The target was flavin reductase (NADPH).

Target sequence: MAVKKIAIFGATGRTGLTALAQAVQAGYEVTVLVRDASRLPPEGPQPAHVVVGDVLNAADVDKTVAGQDAVIVLLGTRNDLSPTTVMSEGTRNIVMAMKAHGVDKVVACTSAFLLWDPSKVPPHLQAVTNDHIRMHKVLQESGLKYVAVMPPHIGDQPLTGAYTVTLDGRGPSRVISKHDLGHFMLSCLTTDKYNGHCTYPSHQYD

Starting minibinder: SLLEAHNRAIDALVDKPEFAEHLRETERELGRALGKPGSLSYEELVSAFQIALDRAARQNGVPTHPDS

This is the structural model for those sequences.
Amino acid sequence: MAVKKIAIFGATGRTGLTALAQAVQAGYEVTVLVRDASRLPPEGPQPAHVVVGDVLNAADVDKTVAGQDAVIVLLGTRNDLSPTTVMSEGTRNIVMAMKAHGVDKVVACTSAFLLWDPSKVPPHLQAVTNDHIRMHKVLQESGLKYVAVMPPHIGDQPLTGAYTVTLDGRGPSRVISKHDLGHFMLSCLTTDKYNGHCTYPSHQYD
Amino acid sequence: SLLEAHNRAIDALVDKPEFAEHLRETERELGRALGKPGSLSYEELVSAFQIALDRAARQNGVPTHPDS
């Protein structure tokens, strides 16, 4: 089944911006949900459709998901380490909208902390990690074709396309660039290989 | 395998009591460098974690990747 229309949530974050640009350049018809359209770069590849709204608003999410072939989730927090449910509650809205509209493919990014020993999560990162755990559980229990993307540290190195993907949080490094992460998540749209698996992309940059 | 042995060595570095102190020191250094003492974002704190781990690996003779 060919994927042509996609929704990207979190499109204005660091990885979201490069994933959006790569998706448009690859010829996808991209819809984004943004709280503020001015956060989209005025230059470069543009999404086909912009919904102004909030991932915590079920109606805004429903509009964004309607008619899509697949969904990319790159939700995050910005400088907030306090207890949060934004990513898991936003994801709950996304799953509900996907079911309502018969959209069954989702590629969603959390963190390699979900693959590594939980006792090794630094205490001040635990609140965000807990919300990633809830987000992952919502997606696992959804019955959707879910690719779980659990990256290590996300760096700024250039796009290589040469990263290694493993399923156990052990790879050639503990780094993936934002560009290679976006590239990997989009590559998941054209294969069933990783459906139902936790994936760890990493690359040894120079 | 070499990859499995490498990953166990990295995990062992994180378990050492001195690693938590190295991590806090690295976070303070990064905060000062960015002009954001005590206010690093989640992503910046994950970066500090990787920096601290790379430093500990060098100090203990553990390669920074499995084939080096």

None of these binders was made or assayed, and all structures and outcomes are computed predictions.

## Mutant 1: N7L+A56F+N60Q

Binder N7, in helix 1, rested against target R170, while A56 and N60 in helix 3 had no lasting contact with the target. The mutant scored level with the starting design, which remained the reference, the best design so far. L7 lost R170, F56 and Q60 found no partner, and binder S47 gained a hydrogen bond to target H153. The N7 contact therefore seemed dispensable, or its loss was offset.

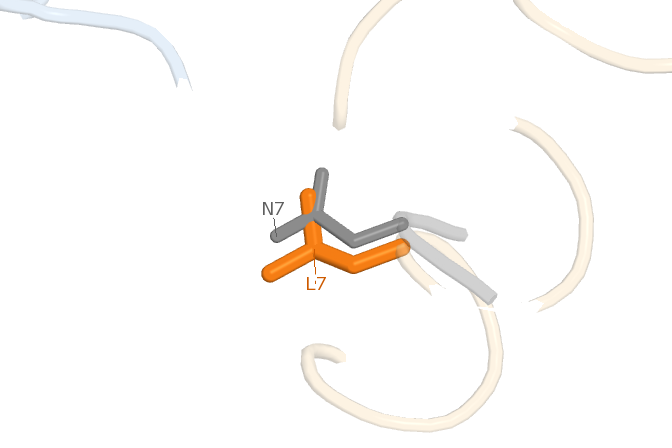
N7L, with the old binder laid onto the new pose; close-ups show old side chains in gray, new ones in orange and target residues in blue, though none is near enough here. Dashes in these pictures mark polar contacts in a single prediction; the text goes by what most predictions agree on, which may be fewer bonds.

## Mutant 2: N7E+E27Y+Q50W

In the reference, N7 touched target R170, E27 in helix 2 hydrogen-bonded to target H124, and Q50 in helix 3 lay against target H153. The calculation disfavored this combination. It could not place the binder reliably. Loss of the glutamate's hydrogen bond or crowding by the large tryptophan may have been responsible.

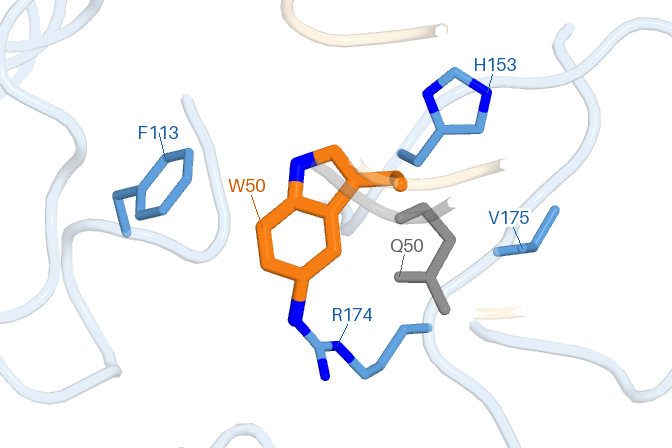
Q50W with target F113, H153, R174 and V175.

## Mutant 3: L23R+L53E

Two binder leucines became charged: L23 in helix 2, which sat against target P122, and L53 in helix 3, which leaned on target R174. The mutant underperformed the reference in silico, and no dependable binding mode emerged. Glutamate can pair with arginine, but these sites probably suited nonpolar contact with the proline ring and the arginine's hydrocarbon stem.

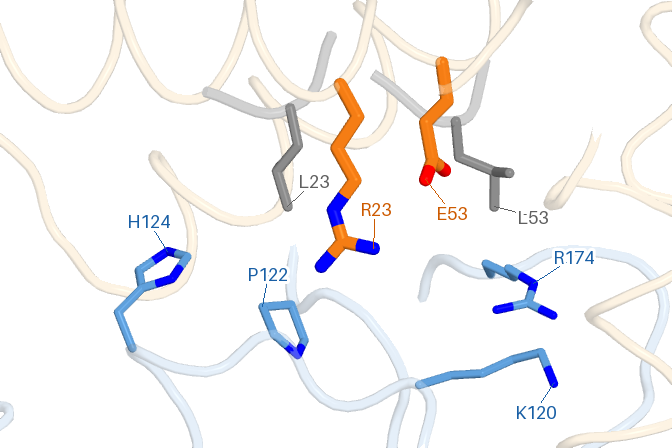
L23R+L53E laid onto the reference pose, with target K120, P122, H124 and R174.

## Mutant 4: N7E+D15Y+P66N

Besides N7 at target R170, this mutant altered D15 in helix 1, salt-bridged to target K120, and loop residue P66, which touched target P172. The set was predicted to be harmful. With the binder's position uncertain, the cause could only be inferred: tyrosine removed the charge facing K120, and replacing proline may have loosened the binder's tail.

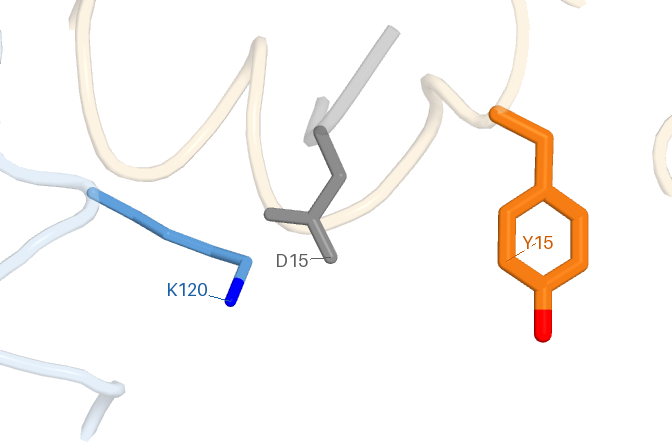
D15Y laid onto the reference pose, with target K120.

## Mutant 5: L23V+E27K

Both mutations fell in helix 2, where L23 met target P122 and E27 hydrogen-bonded to target H124. The pair scored below the reference and gave no trustworthy complex. Valine has less reach and a lower helix propensity than leucine, and lysine cannot accept a hydrogen bond as glutamate does, so either could have unsettled this patch.

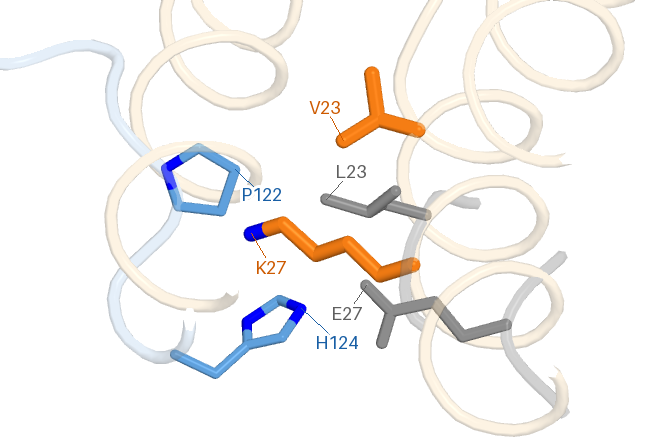
L23V+E27K laid onto the reference pose, with target P122 and H124.

## Mutant 6: L40Y+L45F+V46L

Binder loop residue L40 only grazed target N79 and L81. In helix 3, L45 nestled among target L81, H124 and L125, and V46 touched target H153. Enlarging all three was disfavored by the calculation. The binder had no well-defined placement, perhaps because the extra bulk kept helix 3 from seating.

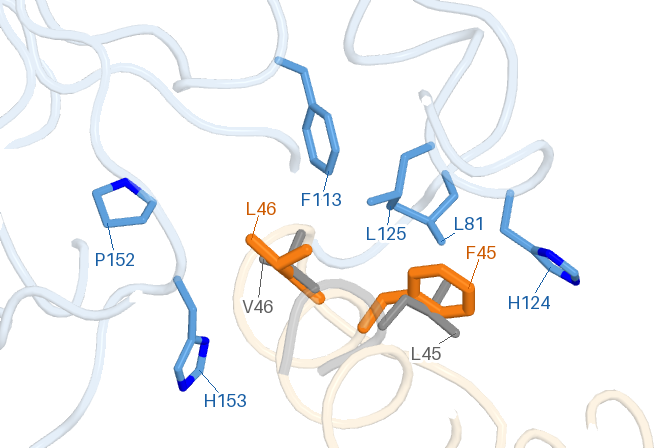
L45F+V46L with target L81, F113, H124, L125, P152 and H153.

## Mutant 7: L3V+E43D

L3 in helix 1 brushed target R170 and G171, and E43 in helix 3 formed a salt bridge with target R14. Shortening both was predicted to be harmless but no improvement, so the reference stayed. V3 settled against R170, while D43 scarcely reached R14. Aspartate kept the charge but was apparently too short for the bridge, a loss that was either minor or compensated.

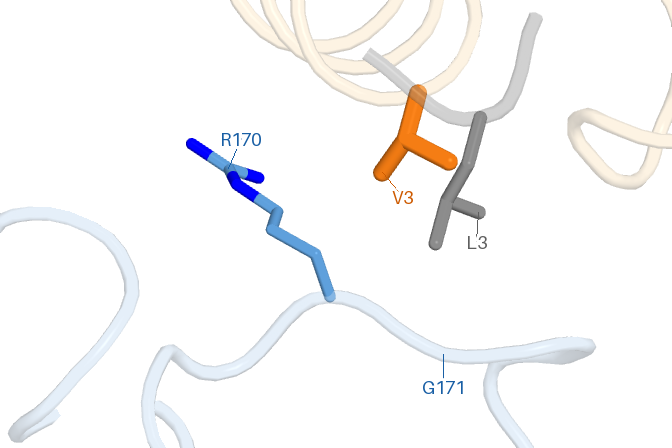
L3V with target R170 and G171.

## Mutant 8: R8F+E27M+E43V

Hydrophobic residues replaced binder R8, in helix 1 at the fringe of target R170, along with E27 and E43, the partners of target H124 and R14. In silico, the mutant underperformed the reference. Its arrangement on the target was unresolved. Giving up the hydrogen bond and the salt bridge together was a plausible cause, although R8F could also have contributed.

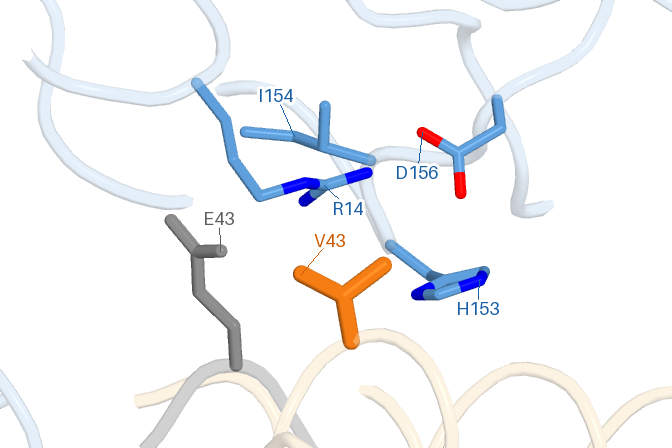
E43V laid onto the reference pose, with target R14, H153, I154 and D156.

## Mutant 9: N7E+H65F

Binder N7 lay against target R170, and H65 in the tail against target Q204. This mutant scored on a par with the reference and was not kept. E7 formed a salt bridge with R170 while binder D11 lost its own, so the arginine seemed merely to have changed partners. F65 only skimmed target P172 and S173. The tolerance of N7E here suggested that the accompanying mutations were the trouble in mutants 2 and 4.

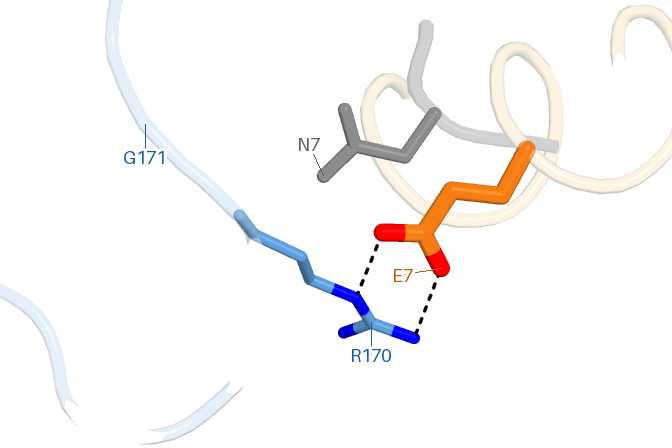
N7E with target R170 and G171.

## Mutant 10: N7F+Q50H

Aromatic rings replaced the amides of N7, next to target R170, and Q50, next to target H153. The pair was predicted to be helpful, and the mutant became the reference. F7 covered target R170 and G171, and H50 reached target W116 and R174 as well as H153. Binder D11 lost its salt bridge to R174, and binder V46 its contact with H153. Broader packing by the flat rings probably outweighed those losses, though neither mutation was tried alone.

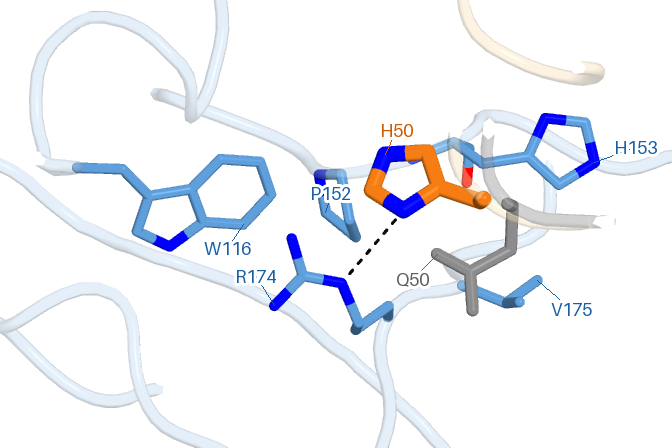
Q50H with target W116, P152, H153, R174 and V175.

## Mutant 11: F7N+H22F+H50D

In the new reference, F7 touched target R170 and G171, H50 touched target W116, H153 and R174, and H22 in helix 2 had no regular partner. The calculation had no real preference, and the reference was retained. N7 hydrogen-bonded to R170, and D50 to both the backbone and side chain of H153. Binder D15 and V46 gained packing against target K120 and H153 respectively, while binder H65 left target Q204. Hydrogen bonds appeared able to stand in for ring packing.

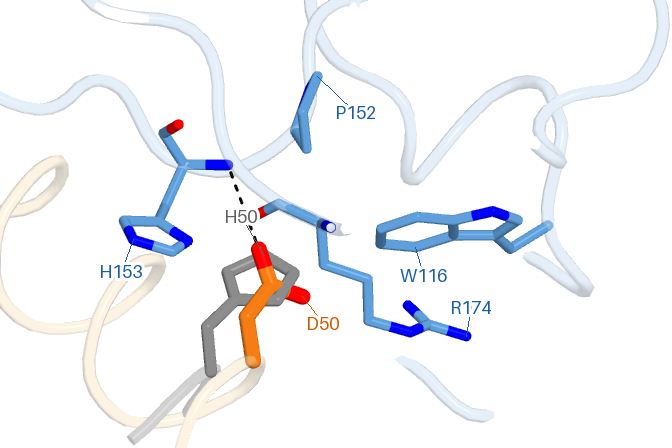
H50D with target W116, P152, H153 and R174.

## Mutant 12: Y42R+E43Q+L53F

All three sites were in helix 3: Y42 sat among target L81, L125, V128 and H132, E43 paired with target R14, and L53 lay along target R174. The mutant scored far below the reference, with no credible bound structure. Arginine at 42 would have put a charge in a largely nonpolar pocket, a likely cost that could not be separated from neutralizing E43 or enlarging L53.

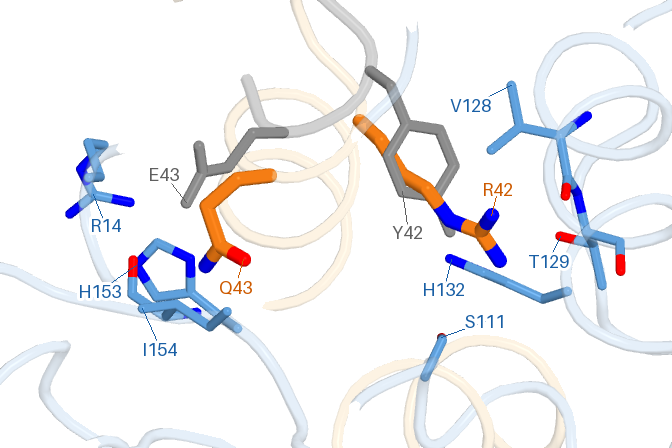
Y42R+E43Q laid onto the reference pose, with target R14, S111, V128, T129, H132, H153 and I154.

## Mutant 13: A33E+A56F+N60Q

Neither A33 in helix 2 nor A56 and N60 in helix 3 consistently touched the target. The mutant outperformed the reference in silico by a wide margin and replaced it. The new side chains also stayed off the target. Elsewhere, binder V14 gained target W116, and binder Y42 hydrogen-bonded to target S111 and met T129, while binder H50 and H65 lost target W116 and Q204 respectively.

Direct contacts did not explain the gain, which may have come through the shape or stability of the helical bundle. A56F+N60Q had brought no benefit in mutant 1, but the background differed there, so A33E could not take sole credit.

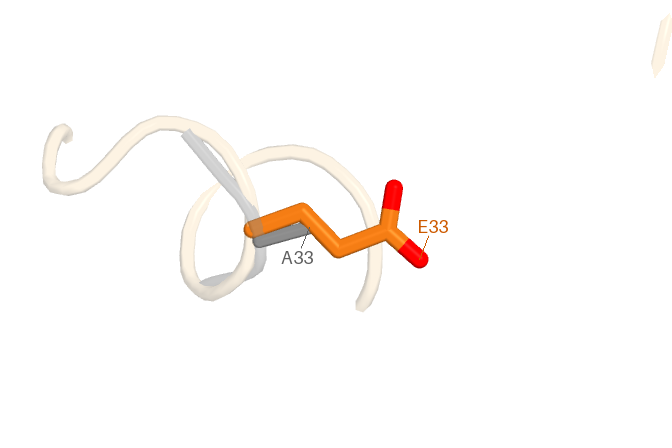
A33E, with the old binder laid onto the new pose and no target residue close enough to draw.

## Mutant 14: L2R+S39N+T64V

L2 in helix 1 had no stable target contact. In the binder's loops, S39 just reached target N79, and T64 made a backbone hydrogen bond to target R174. The calculation favored this mutant, which was carried forward as the reference. N39 rested on N79 and hydrogen-bonded to it, V64 kept the backbone bond, and R2 remained free. The longer reach of asparagine was the most visible explanation, but it was not isolated from the other mutations.

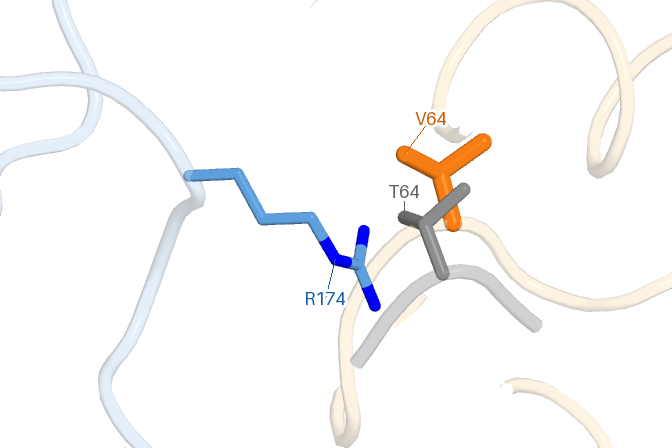
T64V with target R174.

## Mutant 15: D11N+N39D+I51S

Binder D11 now lay at the edge of target W116 and K120, N39 bonded to target N79, and I51 in helix 3 pressed against target H153. These mutations were predicted to be very harmful. D39 and S51 both lost hold of the target. Binder V14 left W116, and binder Y42 lost its hydrogen bonds to target T129 and the backbone of R78. In exchange, N11 touched K120, and binder H50 touched W116 and hydrogen-bonded to target R174. Losing support at 39 and 51 may have shifted helix 3.

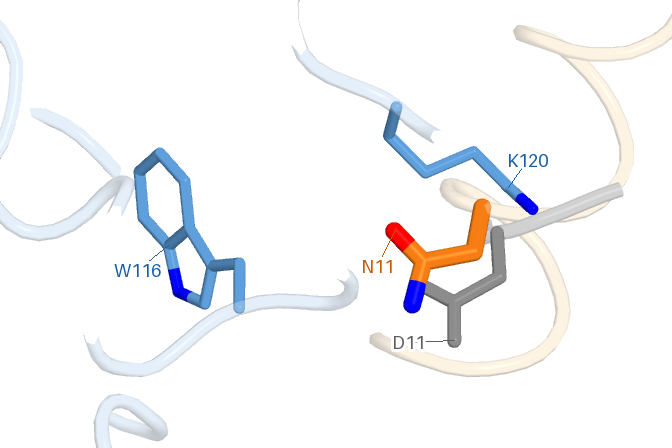
D11N with target W116 and K120.

## Mutant 16: L45W+V46Y+I51N

Along helix 3, L45 contacted target L81 and L125, V46 target S111 and F113, and I51 target H153. The mutant was strongly disfavored by the calculation. W45 lay against target P122, H124 and L125, Y46 against target F113, L125 and H153, and N51 had no partner. Binder V14 and L23 lost target W116 and P122 respectively, and binder E27 its hydrogen bond to H124. The big rings probably displaced these neighbors, and a polar residue at 51 may again have added to the cost.

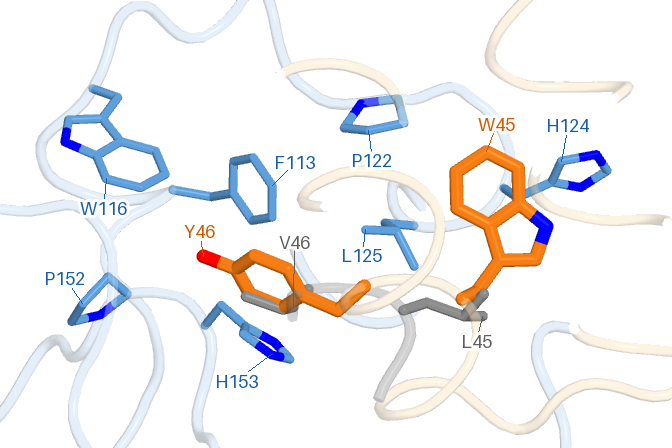
L45W+V46Y with target F113, W116, P122, H124, L125, P152 and H153.

## The final design and the target's preferences

Mutant 14 was the best design, scoring far above the start with a confidently predicted interface. It carried L2R+N7F+A33E+S39N+Q50H+A56F+N60Q+T64V.

Final sequence: SRLEAHFRAIDALVDKPEFAEHLRETERELGRELGKPGNLSYEELVSAFHIALDRFARQQGVPVHPDS

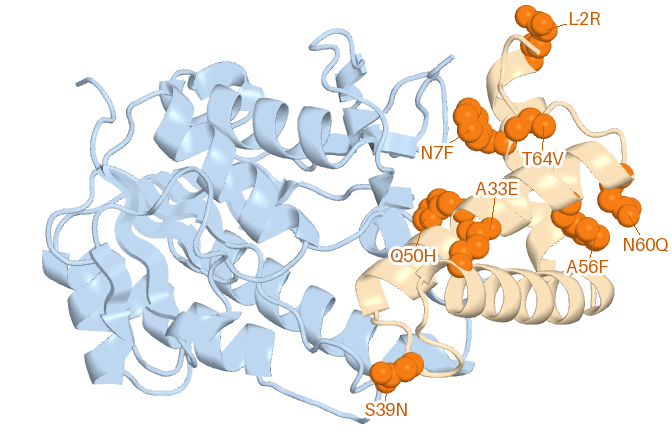
The final complex, with the target pale blue, the binder pale orange and side chains that differ from the start as orange spheres.

The predictions favored an interface built around binder helix 3. Y42 filled the pocket of target L81, L125, V128 and H132 and hydrogen-bonded to S111, T129 and the R78 backbone. Moderately sized aliphatic residues suited binder positions 45, 46, 51 and 53, and aromatic F49 covered target F113, W116 and P122. Acidic E43 and D54 paired with target R14 and R174 respectively. Target H153 took a hydrogen bond from binder S47 and accommodated histidine or aspartate at binder position 50.

Around this core, the favored design had nonpolar I10, V14 and L23 against target R174, W116 and P122 respectively. It also had acidic D15 and E27 facing target K120 and H124, and the N39 amide at target N79. Binder position 7 tolerated varied side chains, and positions outside the interface were worth varying.

The predictions disfavored combinations that added bulk at 45 and 46, put charge at 23, 42 or 53, made 51 polar, or removed the carboxylate at 15 or 27. These were the changes to avoid, although each was seen only alongside other mutations.